The starting design is a nanobody (VHH) of 118 residues, modelled against threonylcarbamoyl-AMP synthase from Gammaproteobacteria. It lies across a loop-rich face of the enzyme, with CDR3 making much of the contact. All structures and binding effects described here are computed, and none has been measured.

Target sequence: MDKQLIQQAADTLKQGGVIAYPTEAVWGLGCDPHNTKAMEQLLSLKSRDPAKGVILIAASYEQVLPYMDSSFMEGLSHEKKLQLTHTWPGPNTWLVPPSDKVQALIKGQHPLVAMRVTAHPLVRALCEAFGGPIVSTSANPAGEAPALSEEDIHTYFDDRLDFVLSGELGGLGQPSTIRNLLTGETLRP

Starting nanobody sequence: QVQLQESGGGLVQAGGSLRLSCAGSGRFSDDYFIAWFRQAPGKEREFVSSIYWGNGATVYRDSVKGRFTIARDNAANAVYLQMNSLKPEDTAVYYCAASLTPDDYDYWGQGTQVTVSS

Folding the sequences together gives this model.
């Protein structure tokens, strides 16, 4: 892990840039989840349907907790909280009732926000250097396969990204599980 | 897995109308988005319109607002795209696509050709 490159990526995020970085299975695009201009740039690079939410990816439960509806979480049973926290860090994406900190573009038209606490060492270090969760969505234009290498990133985006954080995929190549905390449903096993 | 079947494409004169249909092989959960994309020869595939299955909320590409209308039919497990005031630049293969939030669109139909003649 190159600490200088991680800090450069984090600084780029703080300045409102859009970056590419490797995750567990595929390369992702990311930006500051509080920077609306950066979100619009990210969605434009992908020609993504703006109604679709993206993922908040983070290094710890503590980083994502402020983005959860506090009344809902206070009423959640200890067993349900443990189901959430026992799947993290790990390849589990949860749809969670959002707090007011979640900007509209993050969740899109869906009533819940998607979030994951990752076990990927590089992404954890990036989120720690950034100081909070970052946006995560697959690094590809609409209709194309997700990028699996840095070469794919350059093929798709050329020089239009503000930074490319070099690194390796997590190597356990399947998409994350998606679970709905409000309904209890597993949407993708 | 979801299979998608498009229909309703064809040849139409500028100013005319077409209605595209997209039928799903299984019932969509409330967490699904269904969208239309299009691809003209030599161009990248572009988003046209989407509908959130859970509550029917819609989004449109700016260039089609006021001319195209997306709608769902829960009973038929289908989505429609009503295309009015068609222009030659609307000529493309139109694809139906579906996915969960927050995914990119994973399930794609084979496409239906729309040709708008001047």
């Amino acid at each position: 892990m190159d600490k200088q490159l991680i800090q450069q990526a984090a600084d780029t995020l703080k300045q409102g840039g859009v970056i590419a970085y490797p995750t567990e299975a595929v390369w992702g695009l990311g930006c500051d989840p509080h920077n609306t201009k950066a979100m619009e740039q990210l969605l434009s690079l992908k020609s993504r349907d703006p109604a679709k939410g993206v993922i908040l990816i983070a290094a710890s439960y503590e980083q994502v907790l402020p983005y959860m509806d506090s009344s809902f979480m206070e009423g959640l049973s200890h067993e349900k909280k443990l189901q959430l926290t026992h799947t993290w860090p790990g390849p589990n994406t949860w749809l969670v009732p959002p707090s007011d900190k979640v900007q509209a573009l993050i969740k899109g038209q869906h009533p819940l926000v998607a979030m994951r606490v990752t076990a990927h060492p590089l992404v954890r270090a990036l989120c720690e250097a950034f100081g909070g969760p970052i946006v995560s969505t697959s690094a590809n234009p609409a209709g194309e396969a997700p990028a699996l290498s840095e070469e794919d990133i350059h093929t798709y985006f050329d020089d239009r990204l503000d930074f490319v954080l070099s690194g390796e995929l997590g190597g356990l190549g399947q998409p994350s599980t998606i679970r709905n905390l409000l309904t209890g449903e597993t949407l993708r096993p | 897995q979801v299979q998608l079947q498009e229909s309703g494409g064809g040849l139409v004169q500028a100013g005319g109308s077409l209605r595209l249909s997209c039928a799903g092989s299984g019932r969509f959960s409330d967490d699904y988005f269904i969208a239309w994309f299009r691809q003209a020869p030599g161009k990248e595939r572009e988003f046209v319109s989407s509908i959130y299955w859970g509550n029917g909320a819609t989004v449109y590409r700016d260039s089609v607002k006021g001319r195209f209308t997306i709608a769902r039919d829960n009973a038929a497990n289908a989505v429609y795209l009503q295309m009015n005031s068609l222009k030659p630049e609307d000529t493309a293969v139109y694809y139906c696509a579906a996915s969960l939030t927050p995914d990119d669109y994973d399930y794609w139909g084979q496409g239906t050709q729309v040709t708008v003649s001047s």

Residues are numbered sequentially along each chain, without an antibody numbering scheme, and all mutations are in the nanobody. Its CDR3 places P102 against target V54, I55 and A114, while D103 and D104 form salt bridges with target R188 and with K46 and R48, respectively. CDR1 and CDR2 cover target D49 to K52 and Q109 to P111.

The first mutant combines F33Y (CDR1), Y52I (CDR2), S99N and L100P (both CDR3). F33 touches target A51, K52, Q109 and H110, Y52 covers target Q109 to P111, S99 hydrogen-bonds to target K52, and L100 rests on target L187. Predicted binding is improved, and this mutant becomes the running best. Y33 gains a hydrogen bond to target D49, I52 keeps target Q109 and H110, P100 keeps target L187, and N99 only grazes target R188. The tyrosine hydroxyl may help, as may a new bond from nanobody D31 to target N180.

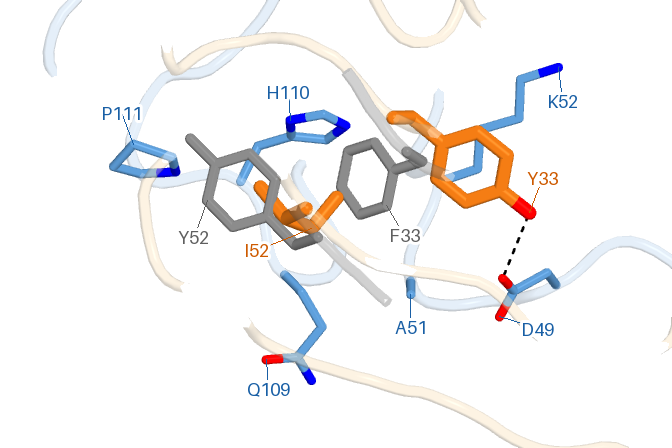
F33Y and Y52I near target D49, K52, Q109 and H110, with old side chains gray, new ones orange and target residues blue. Throughout, dashed lines are the polar contacts of just the one model drawn; the text goes by what most predictions agree on, which may be fewer bonds.

Next come Y32F, S50A, N99S and Y105S. Y32 and N99 hardly reach the target, whereas S50 in CDR2 hydrogen-bonds to target D49 and Y105 in CDR3 lies against target P175. The modelled interaction gets much weaker. All four new residues make only glancing contact, so the lost hydroxyl at 50 and ring at 105 are plausible causes.

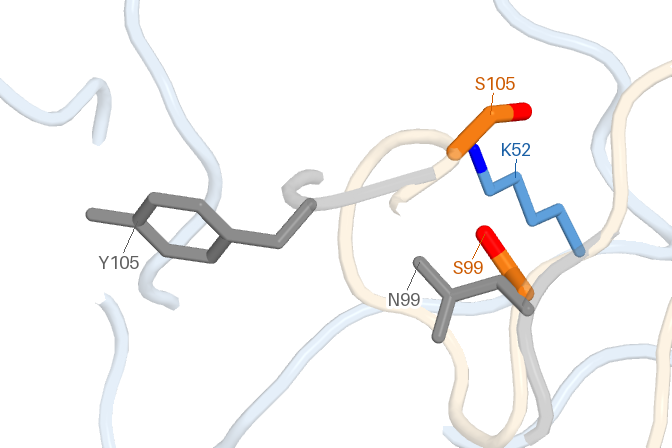
Y105S and N99S near target K52, with the old nanobody laid onto the new pose.

D31N and D104H replace two acids. D31 in CDR1 touches target L95 and L187 and hydrogen-bonds to H110 and N180; D104 pairs with target R48 and hydrogen-bonds to T137 and S138. This is a far poorer predicted binder, with no reliable placement on the target. Histidine probably cannot replace a carboxylate in that basic, polar site, though D31N may contribute.

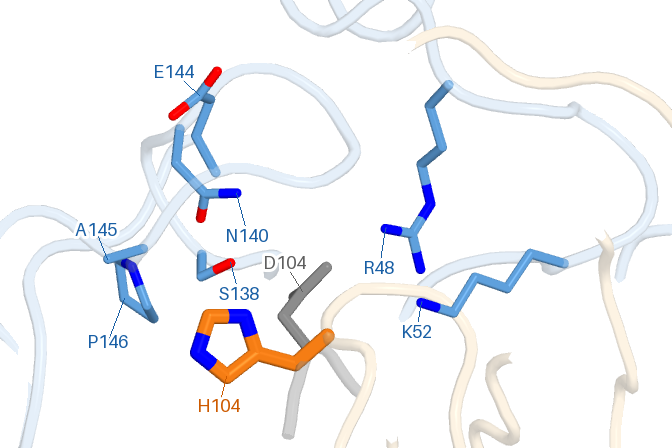
D104H near target R48, K52, S138 and N140, laid onto the earlier design's pose.

Y33Q, P102Y, D104W and D106Q alter the partner of target D49, the proline against target K52 to V54 and A114, and the CDR3 acids paired with target R48 and K52. The combination is predicted to be strongly deleterious. Its pose is uncertain, perhaps because it removes charge pairing while adding bulk.

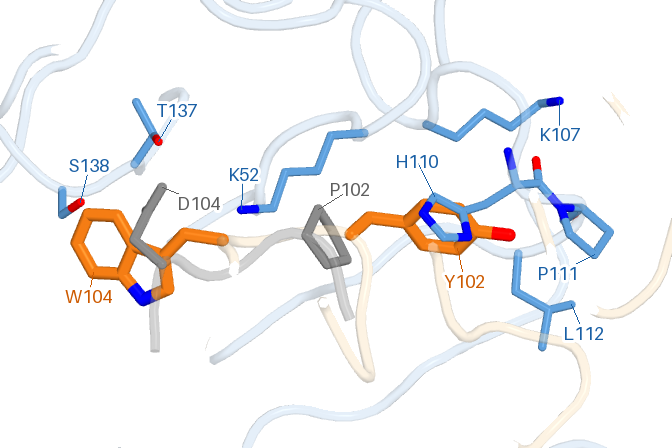
D104W and P102Y near target K52, H110, T137 and S138, laid onto the earlier design's pose.

In Y33N with V59L, both original residues contact target D49, and Y33 also covers target A51 and K52. Predicted binding is greatly reduced. N33 still hydrogen-bonds to D49 but covers less surface, and L59 in CDR2 shifts to target P50 and A51. The bond alone appears insufficient, although the leucine could also be responsible.

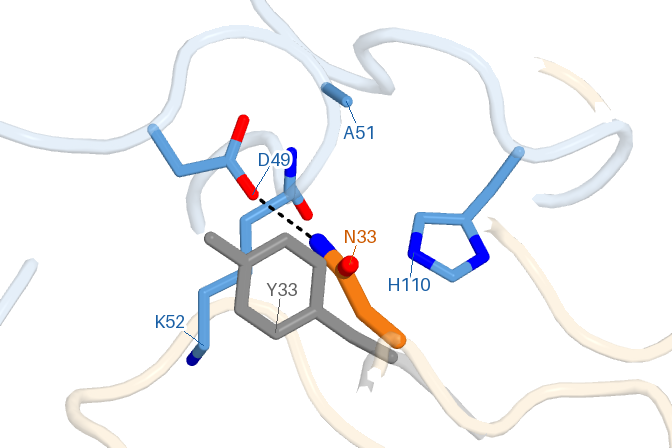
Y33N near target D49, A51, K52 and H110.

D106H and Y107M change the end of CDR3, where D106 forms a salt bridge with target K52 and Y107 brushes target R188. The modelled interaction weakens sharply. H106 keeps a hydrogen bond to K52 and M107 makes no consistent contact, suggesting that the lysine prefers a charged partner.

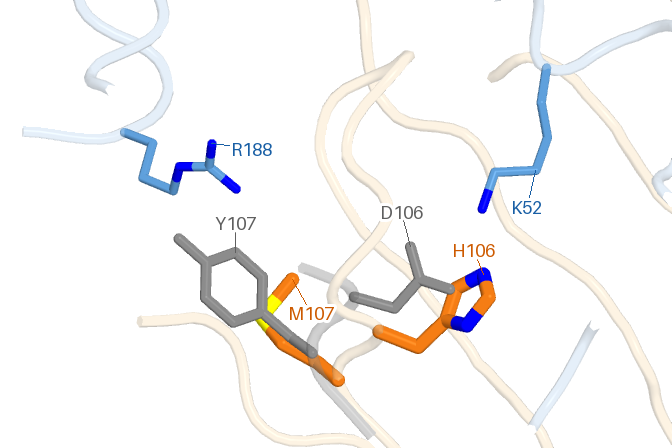
D106H and Y107M near target K52 and R188.

Y33W and P102Y enlarge the tyrosine at target D49 and the proline against target V54 and A114. The result is a much poorer predicted binder. W33 retains the bond to D49, and Y102 extends to target L95, H110 and L112, but nanobody D104 loses part of its hold on target S138. The added bulk may displace the loop.

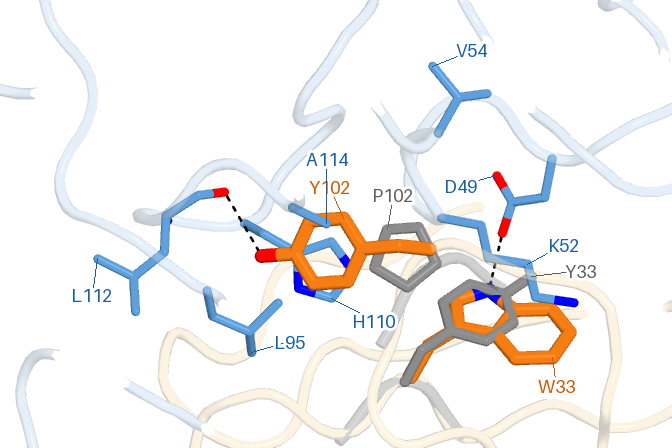
P102Y and Y33W near target D49, V54, L95, H110 and A114.

T101P and Y105E replace CDR3 residues resting on target I178 and P175, respectively. Predicted binding is reduced. P101 moves to target L95 and H110, while E105 finds no stable partner. A short acid probably suits the nonpolar P175 poorly, and the proline may also reshape the loop.

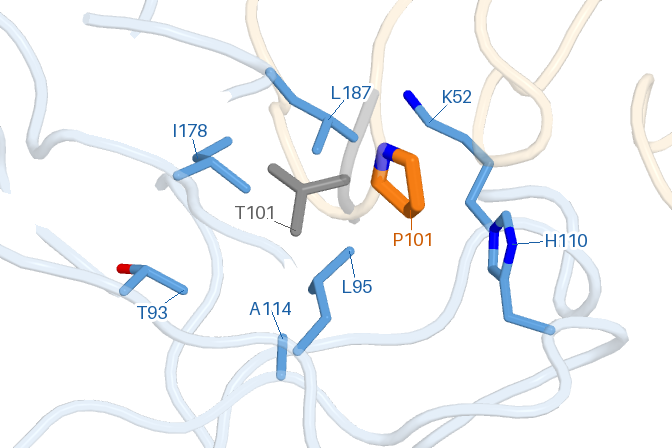
T101P near target L95, H110 and I178.

Y33W returns with D106Y, changing the hydrogen-bond donor to target D49 and the acid paired with target K52. The pair is predicted to be highly deleterious. W33 still bonds to D49, and Y106 merely lies against K52. Nanobody D104 now pairs with that lysine, but this apparently does not compensate.

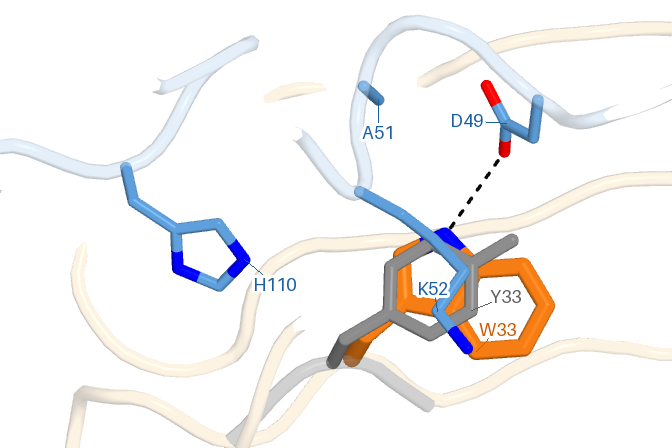
Y33W near target D49, A51, K52 and H110.

The next mutant carries D31N, Y33G, N99P and Y107F. D31 and Y33 bond to target N180 and D49, while N99 and Y107 just skim target R188. Predicted binding falls steeply, and no trustworthy pose emerges. Losing the CDR1 contacts is a likely cause, though proline could also distort CDR3.

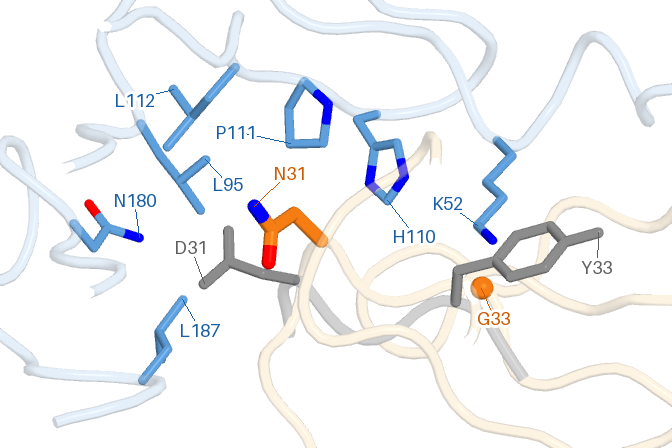
D31N and Y33G near target K52, L95, H110 and N180, laid onto the earlier design's pose.

D31G and Y107K replace the aspartate against target L95, N180 and L187 and the tyrosine near target R188. The modelled interaction is far weaker, and the nanobody cannot be placed with confidence. Glycine offers no side chain to N180, and lysine may be repelled by the arginine.

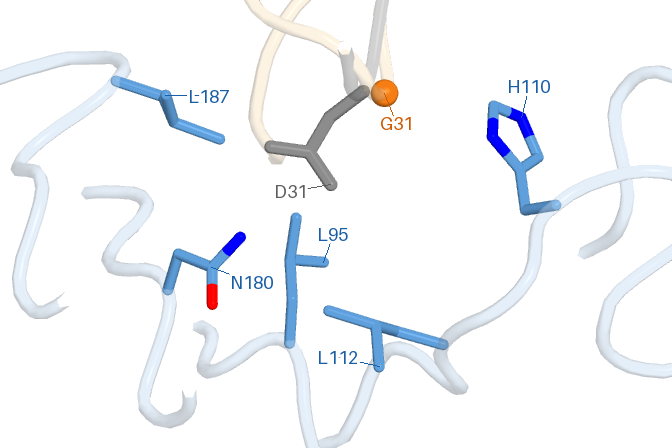
D31G near target L95, H110, N180 and L187, laid onto the earlier design's pose.

T101A and Y105R revisit the residues against target I178 and P175. This mutant is a better predicted binder and becomes the running best. A101 and R105 keep those same partners, so the contacts do not explain the gain. The nonpolar stem of arginine may nevertheless substitute for the ring.

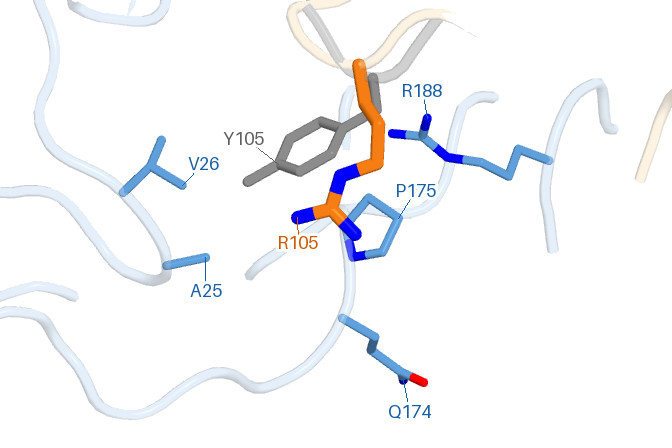
Y105R near target V26, P175 and R188.

Y33L and D106Y again change the residues bonded to target D49 and K52. Predicted binding is severely reduced, leaving the pose in doubt. Leucine cannot donate a side-chain hydrogen bond and tyrosine is uncharged, so both polar links are probably compromised.

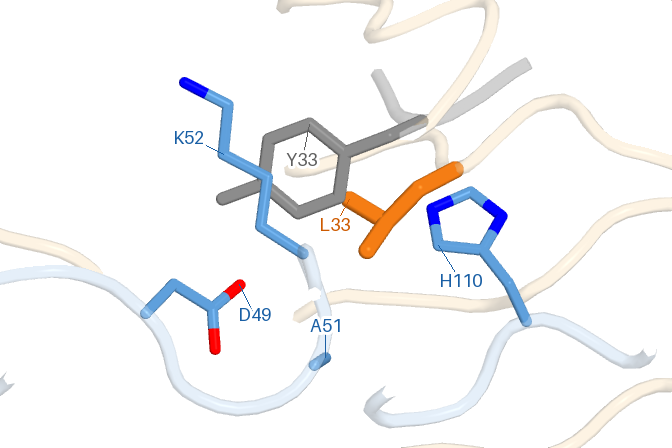
Y33L near target D49, A51, K52 and H110.

I52Q and R105K alter the isoleucine against target Q109 and H110 and the arginine against target P175. The mutations are predicted to be strongly deleterious, and yield no dependable pose. Since lysine preserves the charge, the polar glutamine is a reasonable suspect, but the two are not separated.

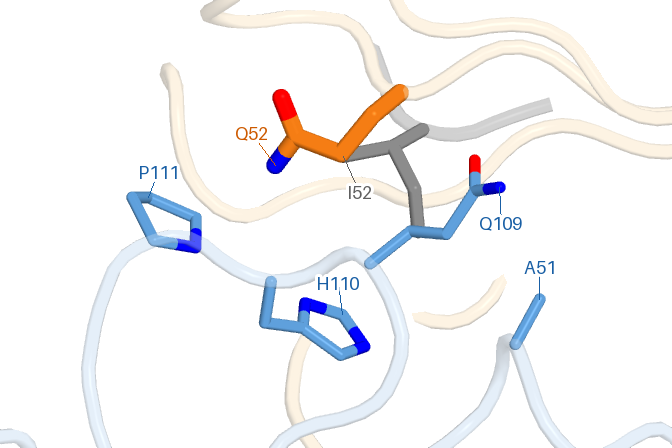
I52Q near target Q109, H110 and P111.

D31V and Y33V replace the CDR1 residues that hydrogen-bond to target H110, N180 and D49. The modelled interaction becomes much weaker. V31 touches only target L187 and V33 only target K52, suggesting that small nonpolar side chains cannot serve these partly polar sites.

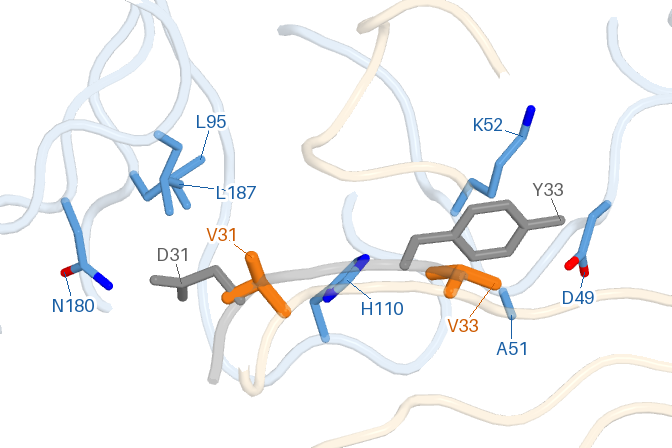
D31V and Y33V near target D49, K52, N180 and L187.

R105Y restores tyrosine where arginine meets target P175, and Y107V shortens the residue grazing target R188. Predicted binding is improved, making this the running best. Y105 covers both P175 and R188, while V107 has no steady contact. Nanobody R27 also gains a salt bridge with target E185, and D103 a backbone bond to target K52, so the benefit may be partly indirect.

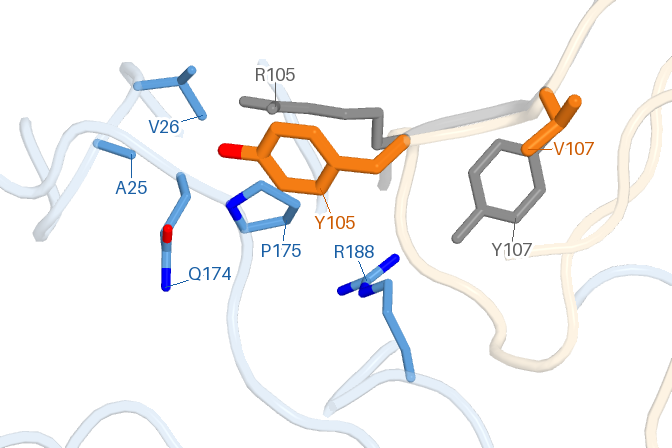
R105Y and Y107V near target V26, P175 and R188.

Y33F, A57N, P100L and A101F change residues touching target D49, Q109, L187 and I178, respectively. The product is a far poorer predicted binder. N57 bonds to Q109, L100 keeps L187, and F101 spreads across target K52, G53, L95, H110 and A114. However, F33 loses the bond to D49, and nanobody R27 and P102 lose their links to target E185 and R48. The ring at 101 may push the loops out of place.

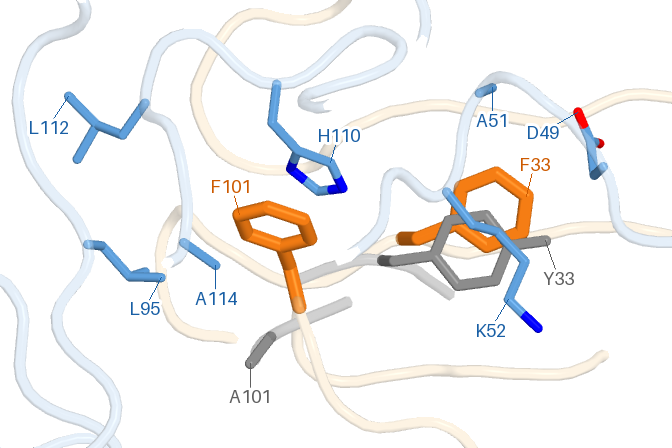
A101F and Y33F near target D49, K52, L95, H110 and A114.

The best design overall carries F33Y, Y52I, S99N, L100P, T101A and Y107V. It is a far better predicted binder than the start, with a confidently modelled interface.

Final nanobody sequence: QVQLQESGGGLVQAGGSLRLSCAGSGRFSDDYYIAWFRQAPGKEREFVSSIIWGNGATVYRDSVKGRFTIARDNAANAVYLQMNSLKPEDTAVYYCAANPAPDDYDVWGQGTQVTVSS

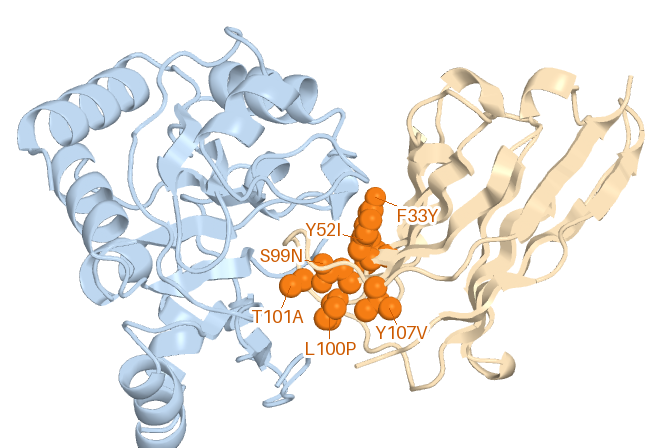
The final complex, with the target pale blue, the nanobody pale orange and side chains differing from the start as orange spheres.

Because no mutation is tested alone, the preferences at individual positions remain inferences. The predictions favor an acidic CDR3, with D103 facing target R188, D104 among target K46, R48, K52, T137 and S138, and D106 paired with target K52. They favor hydroxyl donors to target D49, supplied by Y33 and S50, along with D31 at target N180 and R27 at target E185. Nonpolar contact is best supplied by compact residues: I52 on target Q109 and H110, P100 on target L187, A101 on target I178, and P102 on target V54 and A114. Position 105 suits tyrosine or arginine against target P175, while 107 need not touch the target.

The predictions argue against removing the acids at 31, 104 or 106, replacing Y33, placing serine or glutamate at 105, or putting aromatic rings at 101 or 102. On this target, extra contact appears to be worth little when it disturbs the polar network.